# Minibinder variants against flagellar protein FliS

Target, FliS: MSFAHNQAMSAYRTAAAQVPPNVAVVKLYDLAIRSIRLAIVSLGEGKVEDTYIAVNKACQVLRGLTSNLRFSPDNDMADTLKSTYVANMIALHTAFGKPDAARRYAQIAEGLLELRNAWADIAGMPRAKSLLQRSTSNAVRTPL

Starting binder: MSEREAFRRLYERILRMLRFLAEFFPGDPIGEELRRAIDRLRANPPTPEEFLSVFDFPESDGETARLLREAVFDA

Folding the sequences together gives this model.
């Protein structure tokens, strides 16, 4: 645990600091999606403050994605992605406290997951499963 | 899946999310900007290089750098 562990931790920090941009994007999407899913779970448990904290975490990650966009006059994609992330942040905040908040969170998370998986294909990373796919798989095993 | 198909899928998923979000904000400036973004994206589809160059994660000690380390470390 001594010398080899310290070298591994140092190499880990160095590797994290030099993660390719497309891998970093997927990892940040995963963090945002996990946070939204935590909001859904917390909401279902009646934990209003934990729901709000999880929503704010997701928005924090989306702001991080936005702030690392490279804008140029010849590339509209950064402006397009900024509009997407800003709209998602507003959609998350406006859903909080609404009767259909869980449905809205799930829709937002599913949309972000679709983008995450498209980025993952480019980055050579595995696709992640949707929450709906997990529920459907469980339902198929259970007789009606 | 080919590399070109992966970029086309990303393009299609961005359009799909933009359309969904635009319907979320009818008559709102946010919805108008999203519809303009759809129009721009369709008129000038991004090249693979534009997709790959759209993010830049500098090696700074900022909130985003901490989030990235958290995302990489805890993933």
């Amino acid at each position: 645990m001594s010398f080899a562990h310290n070298q591994a931790m140092s190499a880990y920090r160095t590797a994290a600091a030099q993660v390719p941009p497309n891998v970093a994007v997927v990892k940040l999407y995963d963090l945002a999606i996990r946070s939204i899913r935590l909001a859904i779970v917390s909401l279902g448990e009646g934990k209003v403050e934990d729901t709000y904290i999880a929503v704010n975490k997701a928005c924090q990650v989306l702001r991080g994605l936005t702030s690392n966009l490279r804008f140029s006059p010849d590339n509209d994609m950064a402006d397009t992605l900024k509009s997407t992330y800003v709209a998602n942040m507003i959609a998350l905040h406006t859903a909080f406290g609404k009767p259909d908040a869980a449905r809205r969170y799930a829709q937002i998370a599913e949309g972000l997951l679709e983008l995450r998986n498209a980025w993952a294909d480019i980055a050579g990373m595995p696709r992640a499963k949707s929450l709906l796919q997990r529920s459907t798989s469980n339902a198929v095993r259970t007789p009606l | 899946m080919s590399e070109r198909e992966a970029f086309r899928r990303l393009y299609e998923r961005i359009l799909r999310m933009l359309r969904f979000l635009a319907e979320f904000f009818p008559g709102d400036p946010i919805g108008e900007e999203l519809r303009r973004a759809i129009d721009r994206l369709r008129a000038n589809p991004p090249t693979p290089e534009e997709f790959l160059s759209v993010f830049d994660f500098p090696e700074s000690d900022g909130e985003t750098a901490r989030l990235l380390r958290e995302a990489v470390f805890d993933a």

All structures and outcomes here are computed, not measured in an assay.

## Helix 1, helix 3 and nearby loops

Variant 1 mutates Leu21 to Gln and Asn44 to His in the starting binder, the initial reference. Leu21, in helix 1, packs against FliS Thr84, Ala87 and Asn88, while loop residue Asn44 grazes FliS Asp76. The variant is predicted to bind much less readily and is set aside. Gln21 trades the packing for a hydrogen bond to FliS Asn88, and His44 stays marginal. Lost nonpolar contact at position 21 is the likelier cause, though the mutations are not separated.

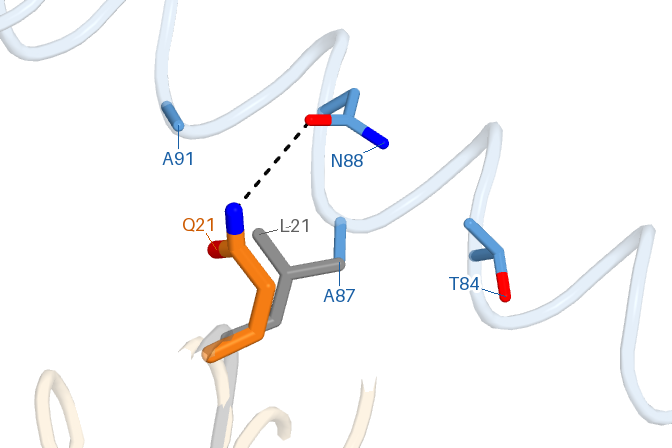
Binder Leu21 to Gln, with the old side chain gray, the new one orange, and FliS Thr84, Ala87, Asn88 and Ala91 blue. These views use one predicted model apiece and draw its polar contacts as dashes; some don't hold up in repeat predictions, and the text doesn't count them.

Variant 2 mutates Glu50 to Asp in helix 3. Glu50 rests against FliS Asn75 and makes a backbone hydrogen bond to it. Predicted binding goes up, and this variant becomes the reference. Asp50 keeps the charge and both interactions with a shorter side chain, so the contacts do not explain the gain.

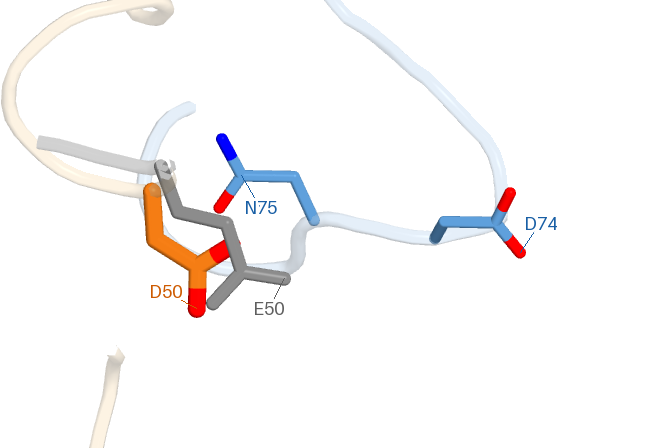
Binder Glu50 to Asp, beside FliS Asp74 and Asn75.

Variant 3 mutates Leu52 to Pro in helix 3, where the leucine only brushes FliS Asn22 and Ile122. Its modelled binding falls far below the reference, so Leu52 stays. Pro52 has no lasting contact with FliS. Little direct contact is lost, which suggests a backbone effect: proline lacks an amide hydrogen and may distort the helix.

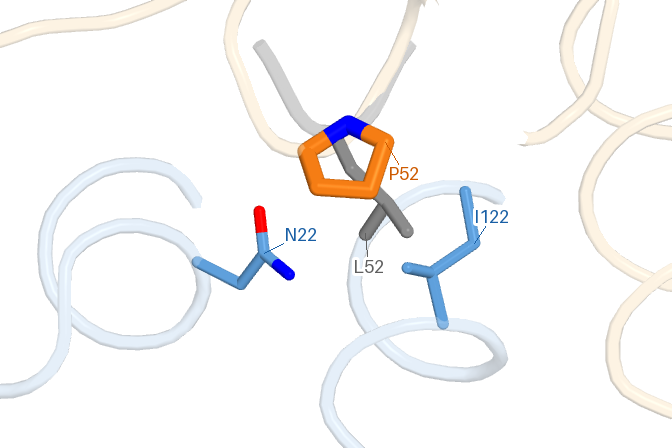
Binder Leu52 to Pro, near FliS Asn22 and Ile122.

Variant 4 combines Met17 to Asn with Val54 to Ala. Met17, in helix 1, lies against FliS Gly111, Leu112 and Leu115. Val54, in helix 3, contacts FliS Met77, Ala78 and Leu81 and shares a backbone hydrogen bond with FliS Arg70. Computed engagement is about unchanged, and the reference stands. Asn17 hydrogen-bonds to FliS Asn88 and still touches Leu115, while Ala54 keeps only the backbone bond. A gain at one site could be masking a loss at the other.

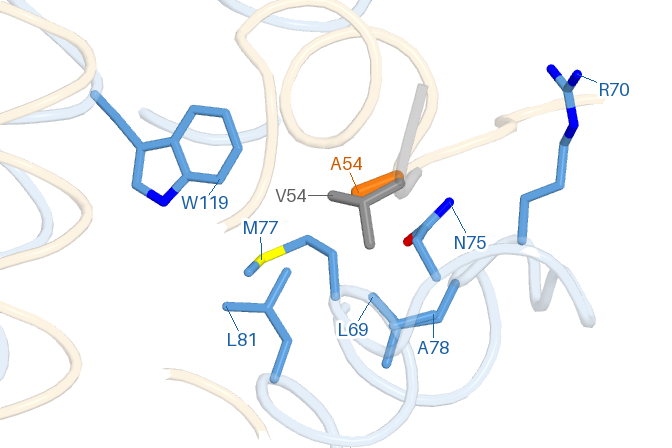
Binder Val54 to Ala, among FliS residues including Arg70, Met77, Ala78 and Leu81.

## Helix 4 and the loop before it

Variant 5 mutates Phe73 to Tyr in helix 4, where the ring touches FliS Tyr12 and Ala15. Predicted affinity shows no real departure from the reference, which keeps Phe73. Tyr73 makes no steady contact, suggesting that this packing contributes little.

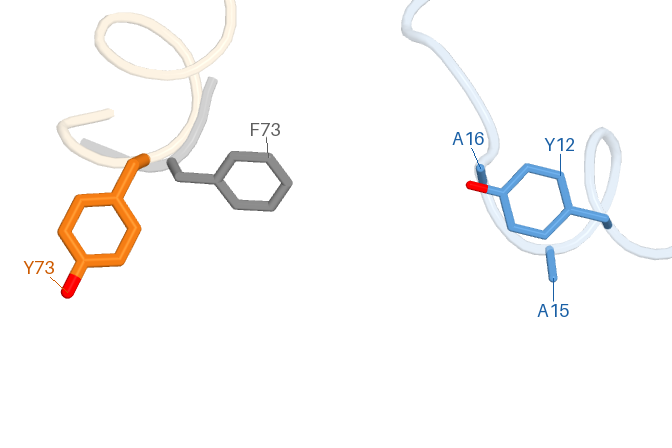
Binder Phe73 to Tyr, near FliS Tyr12, Ala15 and Ala16.

Variant 6 mutates Pro58 to Val, at a loop position that skims FliS Asn68. With valine in place, the binder is expected to match the reference, and Pro58 is retained. Val58 has no stable partner on FliS, and binder Ser60 gains a hydrogen bond to FliS Asn68. The loop apparently manages without proline's rigidity.

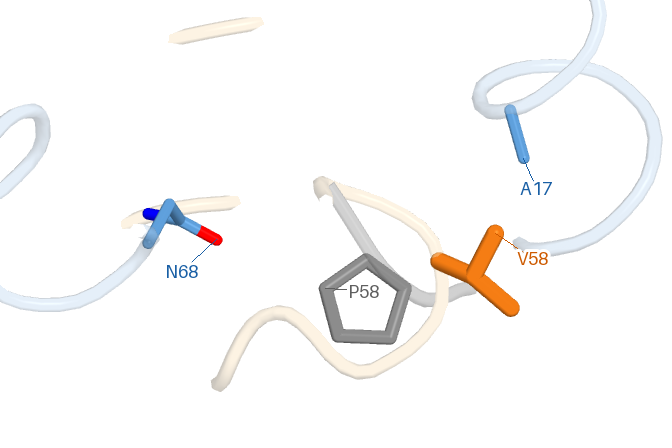
Binder Pro58 to Val, near FliS Ala17 and Asn68.

## Helix 1 and the aromatic patch around helix 3

Variant 7 pairs Met17 to Asn with Pro26 to Arg. Met17 contacts FliS Gly111, Leu112 and Leu115, whereas loop residue Pro26 has no steady target contact. The binder is now predicted to bind more readily, and both mutations join Asp50 in the reference. Asn17 again hydrogen-bonds to FliS Asn88 and touches Leu115, and binder Leu18 settles against FliS Thr84. Arg26 finds no lasting partner. The hydrogen bond may help, but it also forms in variant 4 without a net gain, so neither mutation can take sole credit.

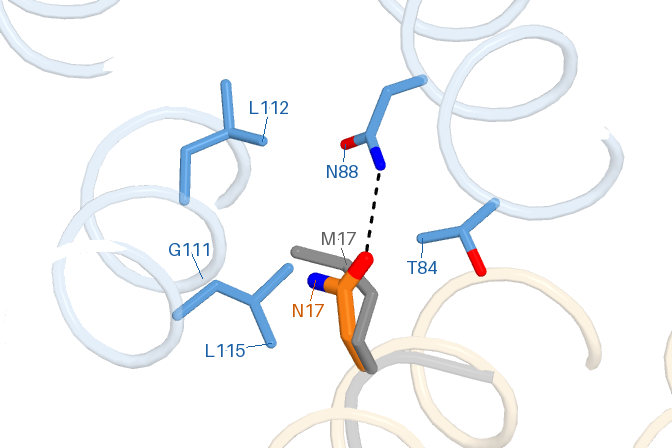
Binder Met17 to Asn, among FliS Thr84, Asn88, Gly111, Leu112 and Leu115.

Variant 8 mutates Phe51 to Ile and Phe55 to Leu. Phe51, in helix 3, touches FliS Met77 and Trp119. Phe55, in the following loop, sits among FliS Val25, Leu65, Leu69, Leu81, Tyr85 and Trp119. Modelled binding stays put, and both phenylalanines remain. Ile51 keeps the same partners, while Leu55 holds FliS Val25 and Trp119 and exchanges the rest for Pro21 and Asn22. Nonpolar character may matter more here than an aromatic ring.

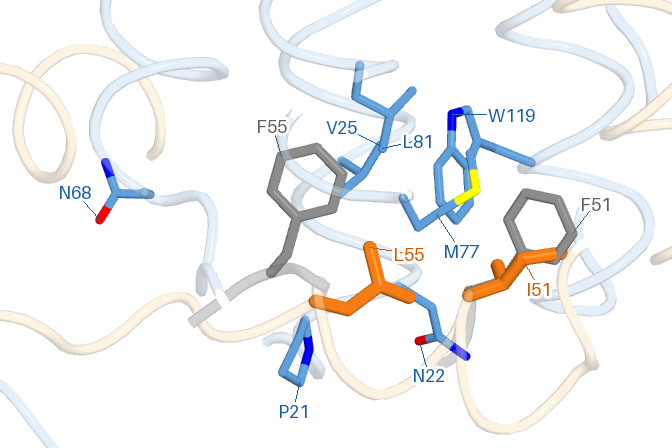
Binder Phe51 to Ile and Phe55 to Leu, with FliS residues including Pro21, Val25, Met77 and Trp119.

Variant 9 mutates Ala6 to Lys in helix 1, where alanine touches FliS Asp121. Its predicted binding parallels the reference, so Ala6 stays. Lys6 contacts FliS Asp121 and Ile122 and hydrogen-bonds to the Asp121 backbone. Competition from water may leave this bond with little net value.

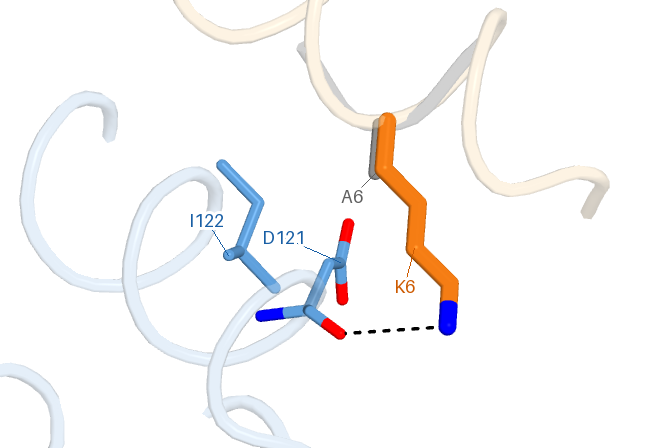
Binder Ala6 to Lys, beside FliS Asp121 and Ile122.

## Side chains along helices 1, 2 and 4

Variant 10 combines Leu18 to Arg in helix 1 with Glu63 to Asp in helix 4. Leu18 rests on FliS Thr84, and Glu63 touches and hydrogen-bonds to FliS Gln60. Computed engagement wanes sharply, and the pair is dropped. Arg18 hydrogen-bonds to FliS Ser83, Thr84 and the Thr80 backbone, while the shorter Asp63 loses hold of FliS Gln60. Partly burying a charge, losing the Gln60 bond, or both could be responsible.

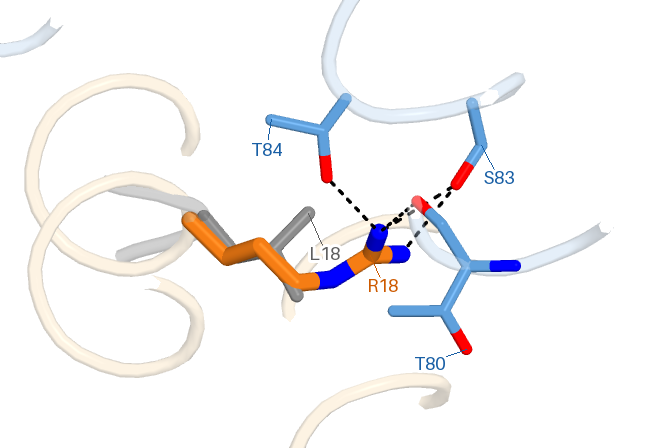
Binder Leu18 to Arg, beside FliS Thr80, Ser83 and Thr84.

Variant 11 mutates Glu33 to Asp in helix 2, where glutamate only just reaches FliS Ser83. Predicted affinity is level with the reference, which keeps Glu33. Asp33 has no persistent contact, so that glancing interaction seems dispensable.

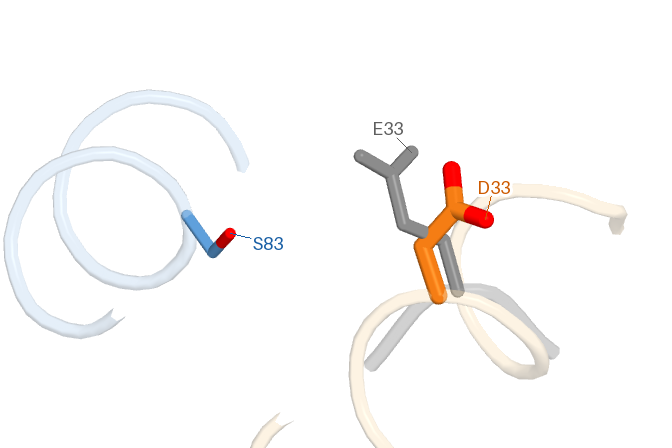
Binder Glu33 to Asp, near FliS Ser83.

Variant 12 mutates Met1 to Ile and Phe24 to Arg. The N-terminal Met1 touches FliS Asp121, and Phe24, in helix 1, lies against FliS Ala91 and Arg104. With both in place, modelled binding roughly matches the reference, and neither is kept. Ile1 preserves the terminal contact. Arg24 still touches FliS Arg104 and hydrogen-bonds to Gln107, which may offset repulsion from nearby FliS Arg103 and Arg104.

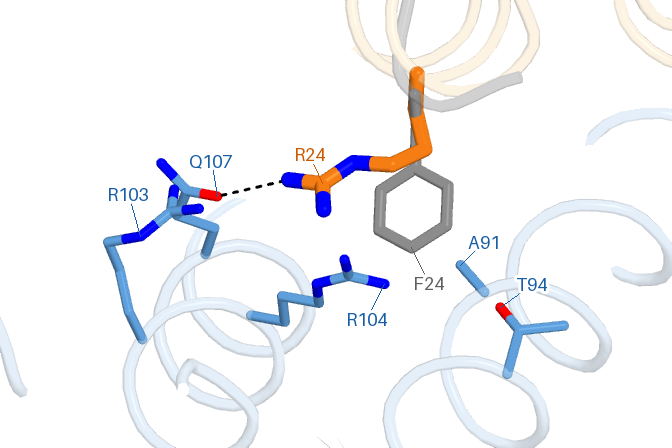
Binder Phe24 to Arg, with FliS Ala91, Thr94, Arg103, Arg104 and Gln107.

Variant 13 mutates Ile14 to Leu in helix 1, where isoleucine meets FliS Leu81 and Leu115. The binder is predicted to bind as before, and Ile14 stays. Leu14 keeps those partners and adds FliS Met77 and Thr84, while binder Arg40 gains a salt bridge to FliS Asp76. Either isomer seems to fill this nonpolar site adequately.

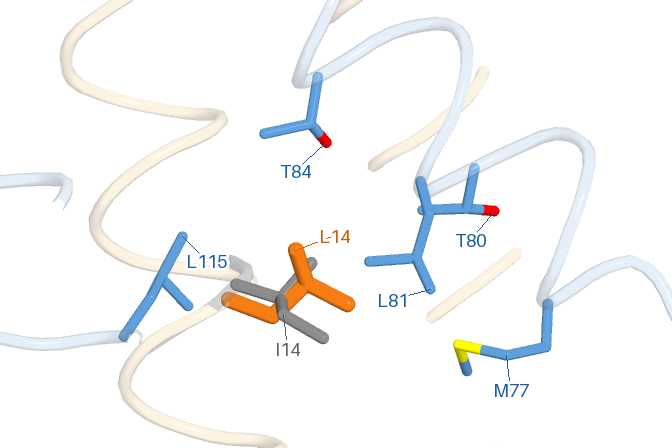
Binder Ile14 to Leu, among FliS Met77, Thr80, Leu81, Thr84 and Leu115.

## Nonpolar contacts in and around helices 1 and 3

Variant 14 mutates Leu10 to Ser and Phe25 to Tyr, both in helix 1. Leu10 packs against FliS Ala118, Trp119 and Ile122, and Phe25 against FliS Ala87, Ile90 and Ala91. Computed binding goes down steeply, and both are discarded. Ser10 loses FliS Trp119 and hydrogen-bonds to the Ala118 backbone. Tyr25 loses FliS Ile90 and hydrogen-bonds to the backbone of Ala87 and Ala91. Hydroxyl groups probably compensate poorly for the lost packing, but each mutation's share is unknown.

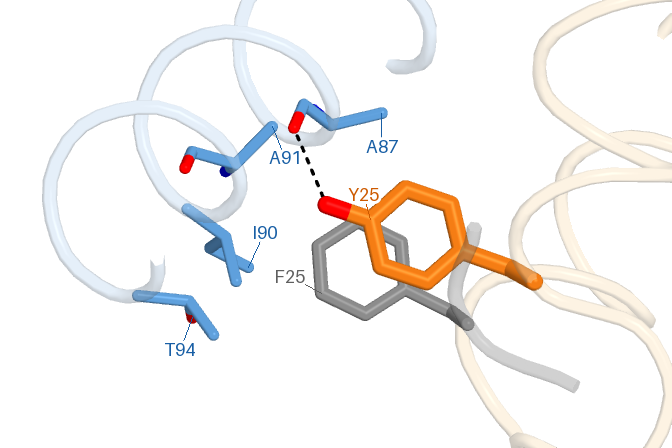
Binder Phe25 to Tyr, beside FliS Ala87, Ile90, Ala91 and Thr94.

Variant 15 mutates Phe51 to Tyr, at the helix 3 position touching FliS Met77 and Trp119. Its expected binding parallels the reference, so Phe51 remains. Tyr51 keeps FliS Met77 but not Trp119, and binder Asp56 gains a salt bridge to FliS Arg70. Together with variant 8, this suggests that position 51 accepts several bulky shapes.

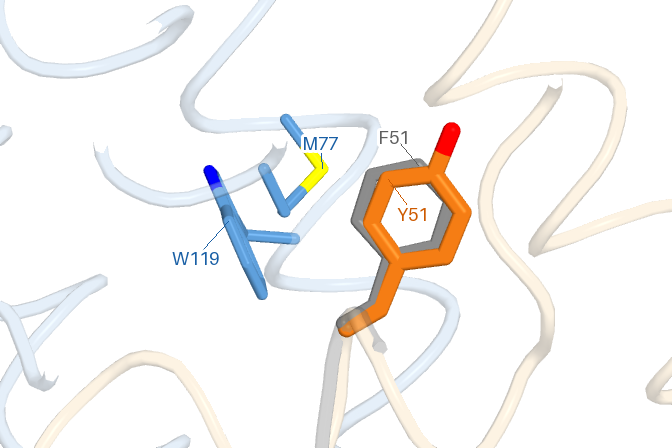
Binder Phe51 to Tyr, near FliS Met77 and Trp119.

Variant 16 mutates Pro46 to Trp and Asp56 to Leu, in the loops flanking helix 3. Pro46 touches FliS Met77, while Asp56 leans on FliS Arg70 and pairs backbone to backbone with Asn68. Predicted engagement weakens, and the reference stands. Trp46 contacts FliS Met77 and Thr80 and hydrogen-bonds to Asp76. Leu56 keeps the backbone bond but loses FliS Arg70, and binder Asp50 loses FliS Asn75. The large ring may displace this segment, or removing the acid beside FliS Arg70 may be costly.

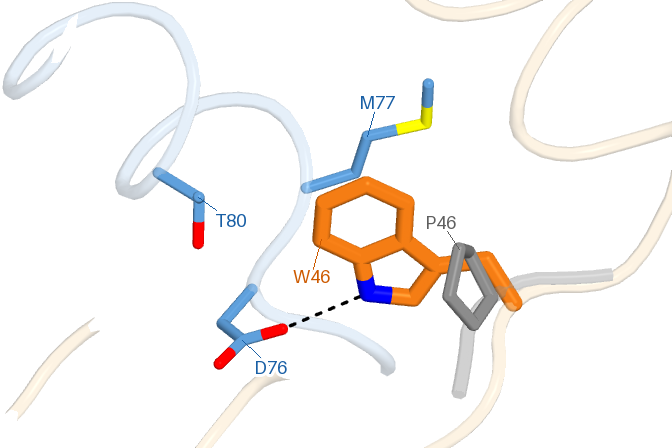
Binder Pro46 to Trp, beside FliS Asp76, Met77 and Thr80.

Variant 17 combines Phe25 to Lys with Glu33 to Asp. Phe25 covers FliS Ala87, Ile90 and Ala91, and Glu33 grazes FliS Ser83. Predicted affinity shows a large decline from the reference, and neither mutation is kept. Lys25 merely brushes FliS Ile90 and Thr94, and Asp33 has no steady contact. Because Glu33 to Asp alone is neutral in variant 11, the lysine is the likely cause: a flexible, charged chain is a poor substitute for a ring on this nonpolar patch.

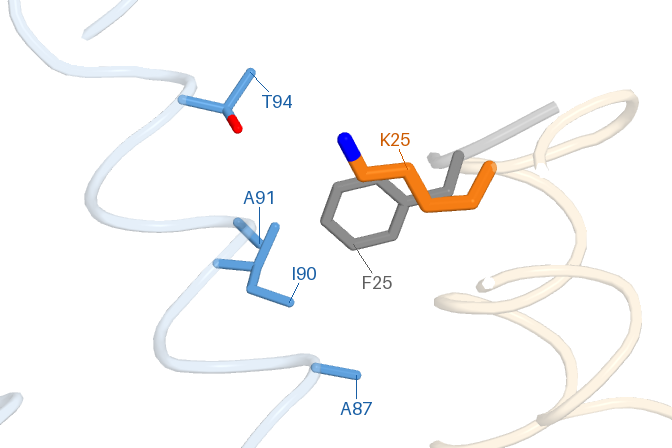
Binder Phe25 to Lys, near FliS Ala87, Ile90, Ala91 and Thr94.

## The whole interface

The best design is variant 7, carrying Met17 to Asn, Pro26 to Arg and Glu50 to Asp. It is predicted to bind far better than the starting binder, and its interface is modelled with confidence.

Final binder: MSEREAFRRLYERILRNLRFLAEFFRGDPIGEELRRAIDRLRANPPTPEDFLSVFDFPESDGETARLLREAVFDA

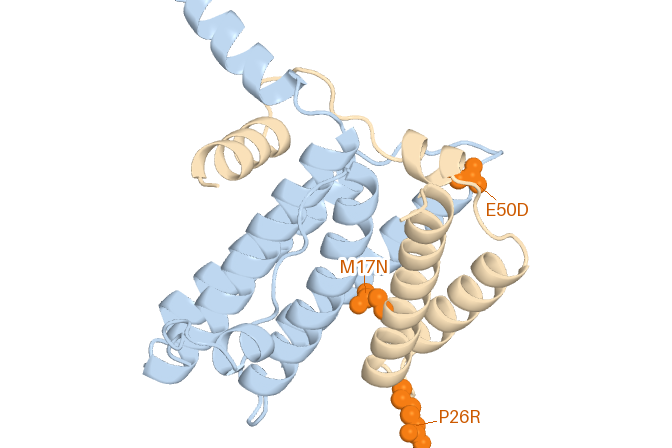
The final complex, with FliS pale blue, the binder pale orange, and side chains that differ from the start as orange spheres.

The predictions favor a largely nonpolar face on binder helix 1. The clearest case is Phe25, over FliS Ala87, Ile90 and Ala91. Leucines at 10, 18 and 21 also look worth keeping, although that evidence comes from paired mutations, and position 14 takes Ile or Leu. Within this face, Asn17 offers a polar partner to FliS Asn88 and is favored in combination with binder Arg26.

Around helix 3, the predictions favor Asp over Glu at binder position 50 and accept several bulky, mostly nonpolar residues at 51, with Phe or Leu at 55. Binder Val54 and Asp56 supply backbone hydrogen bonds to FliS Arg70 and Asn68. Pro46, Asp56 and Glu63 are best retained, again on paired evidence. Binder Phe57, Leu67, Leu68 and Ala71 add packing, and Arg16, Asp61 and Glu70 form salt bridges, but these positions are untested.

The predictions argue against proline at binder position 52, lysine at 25, and giving up the leucine packing of helix 1 for extra hydrogen bonds.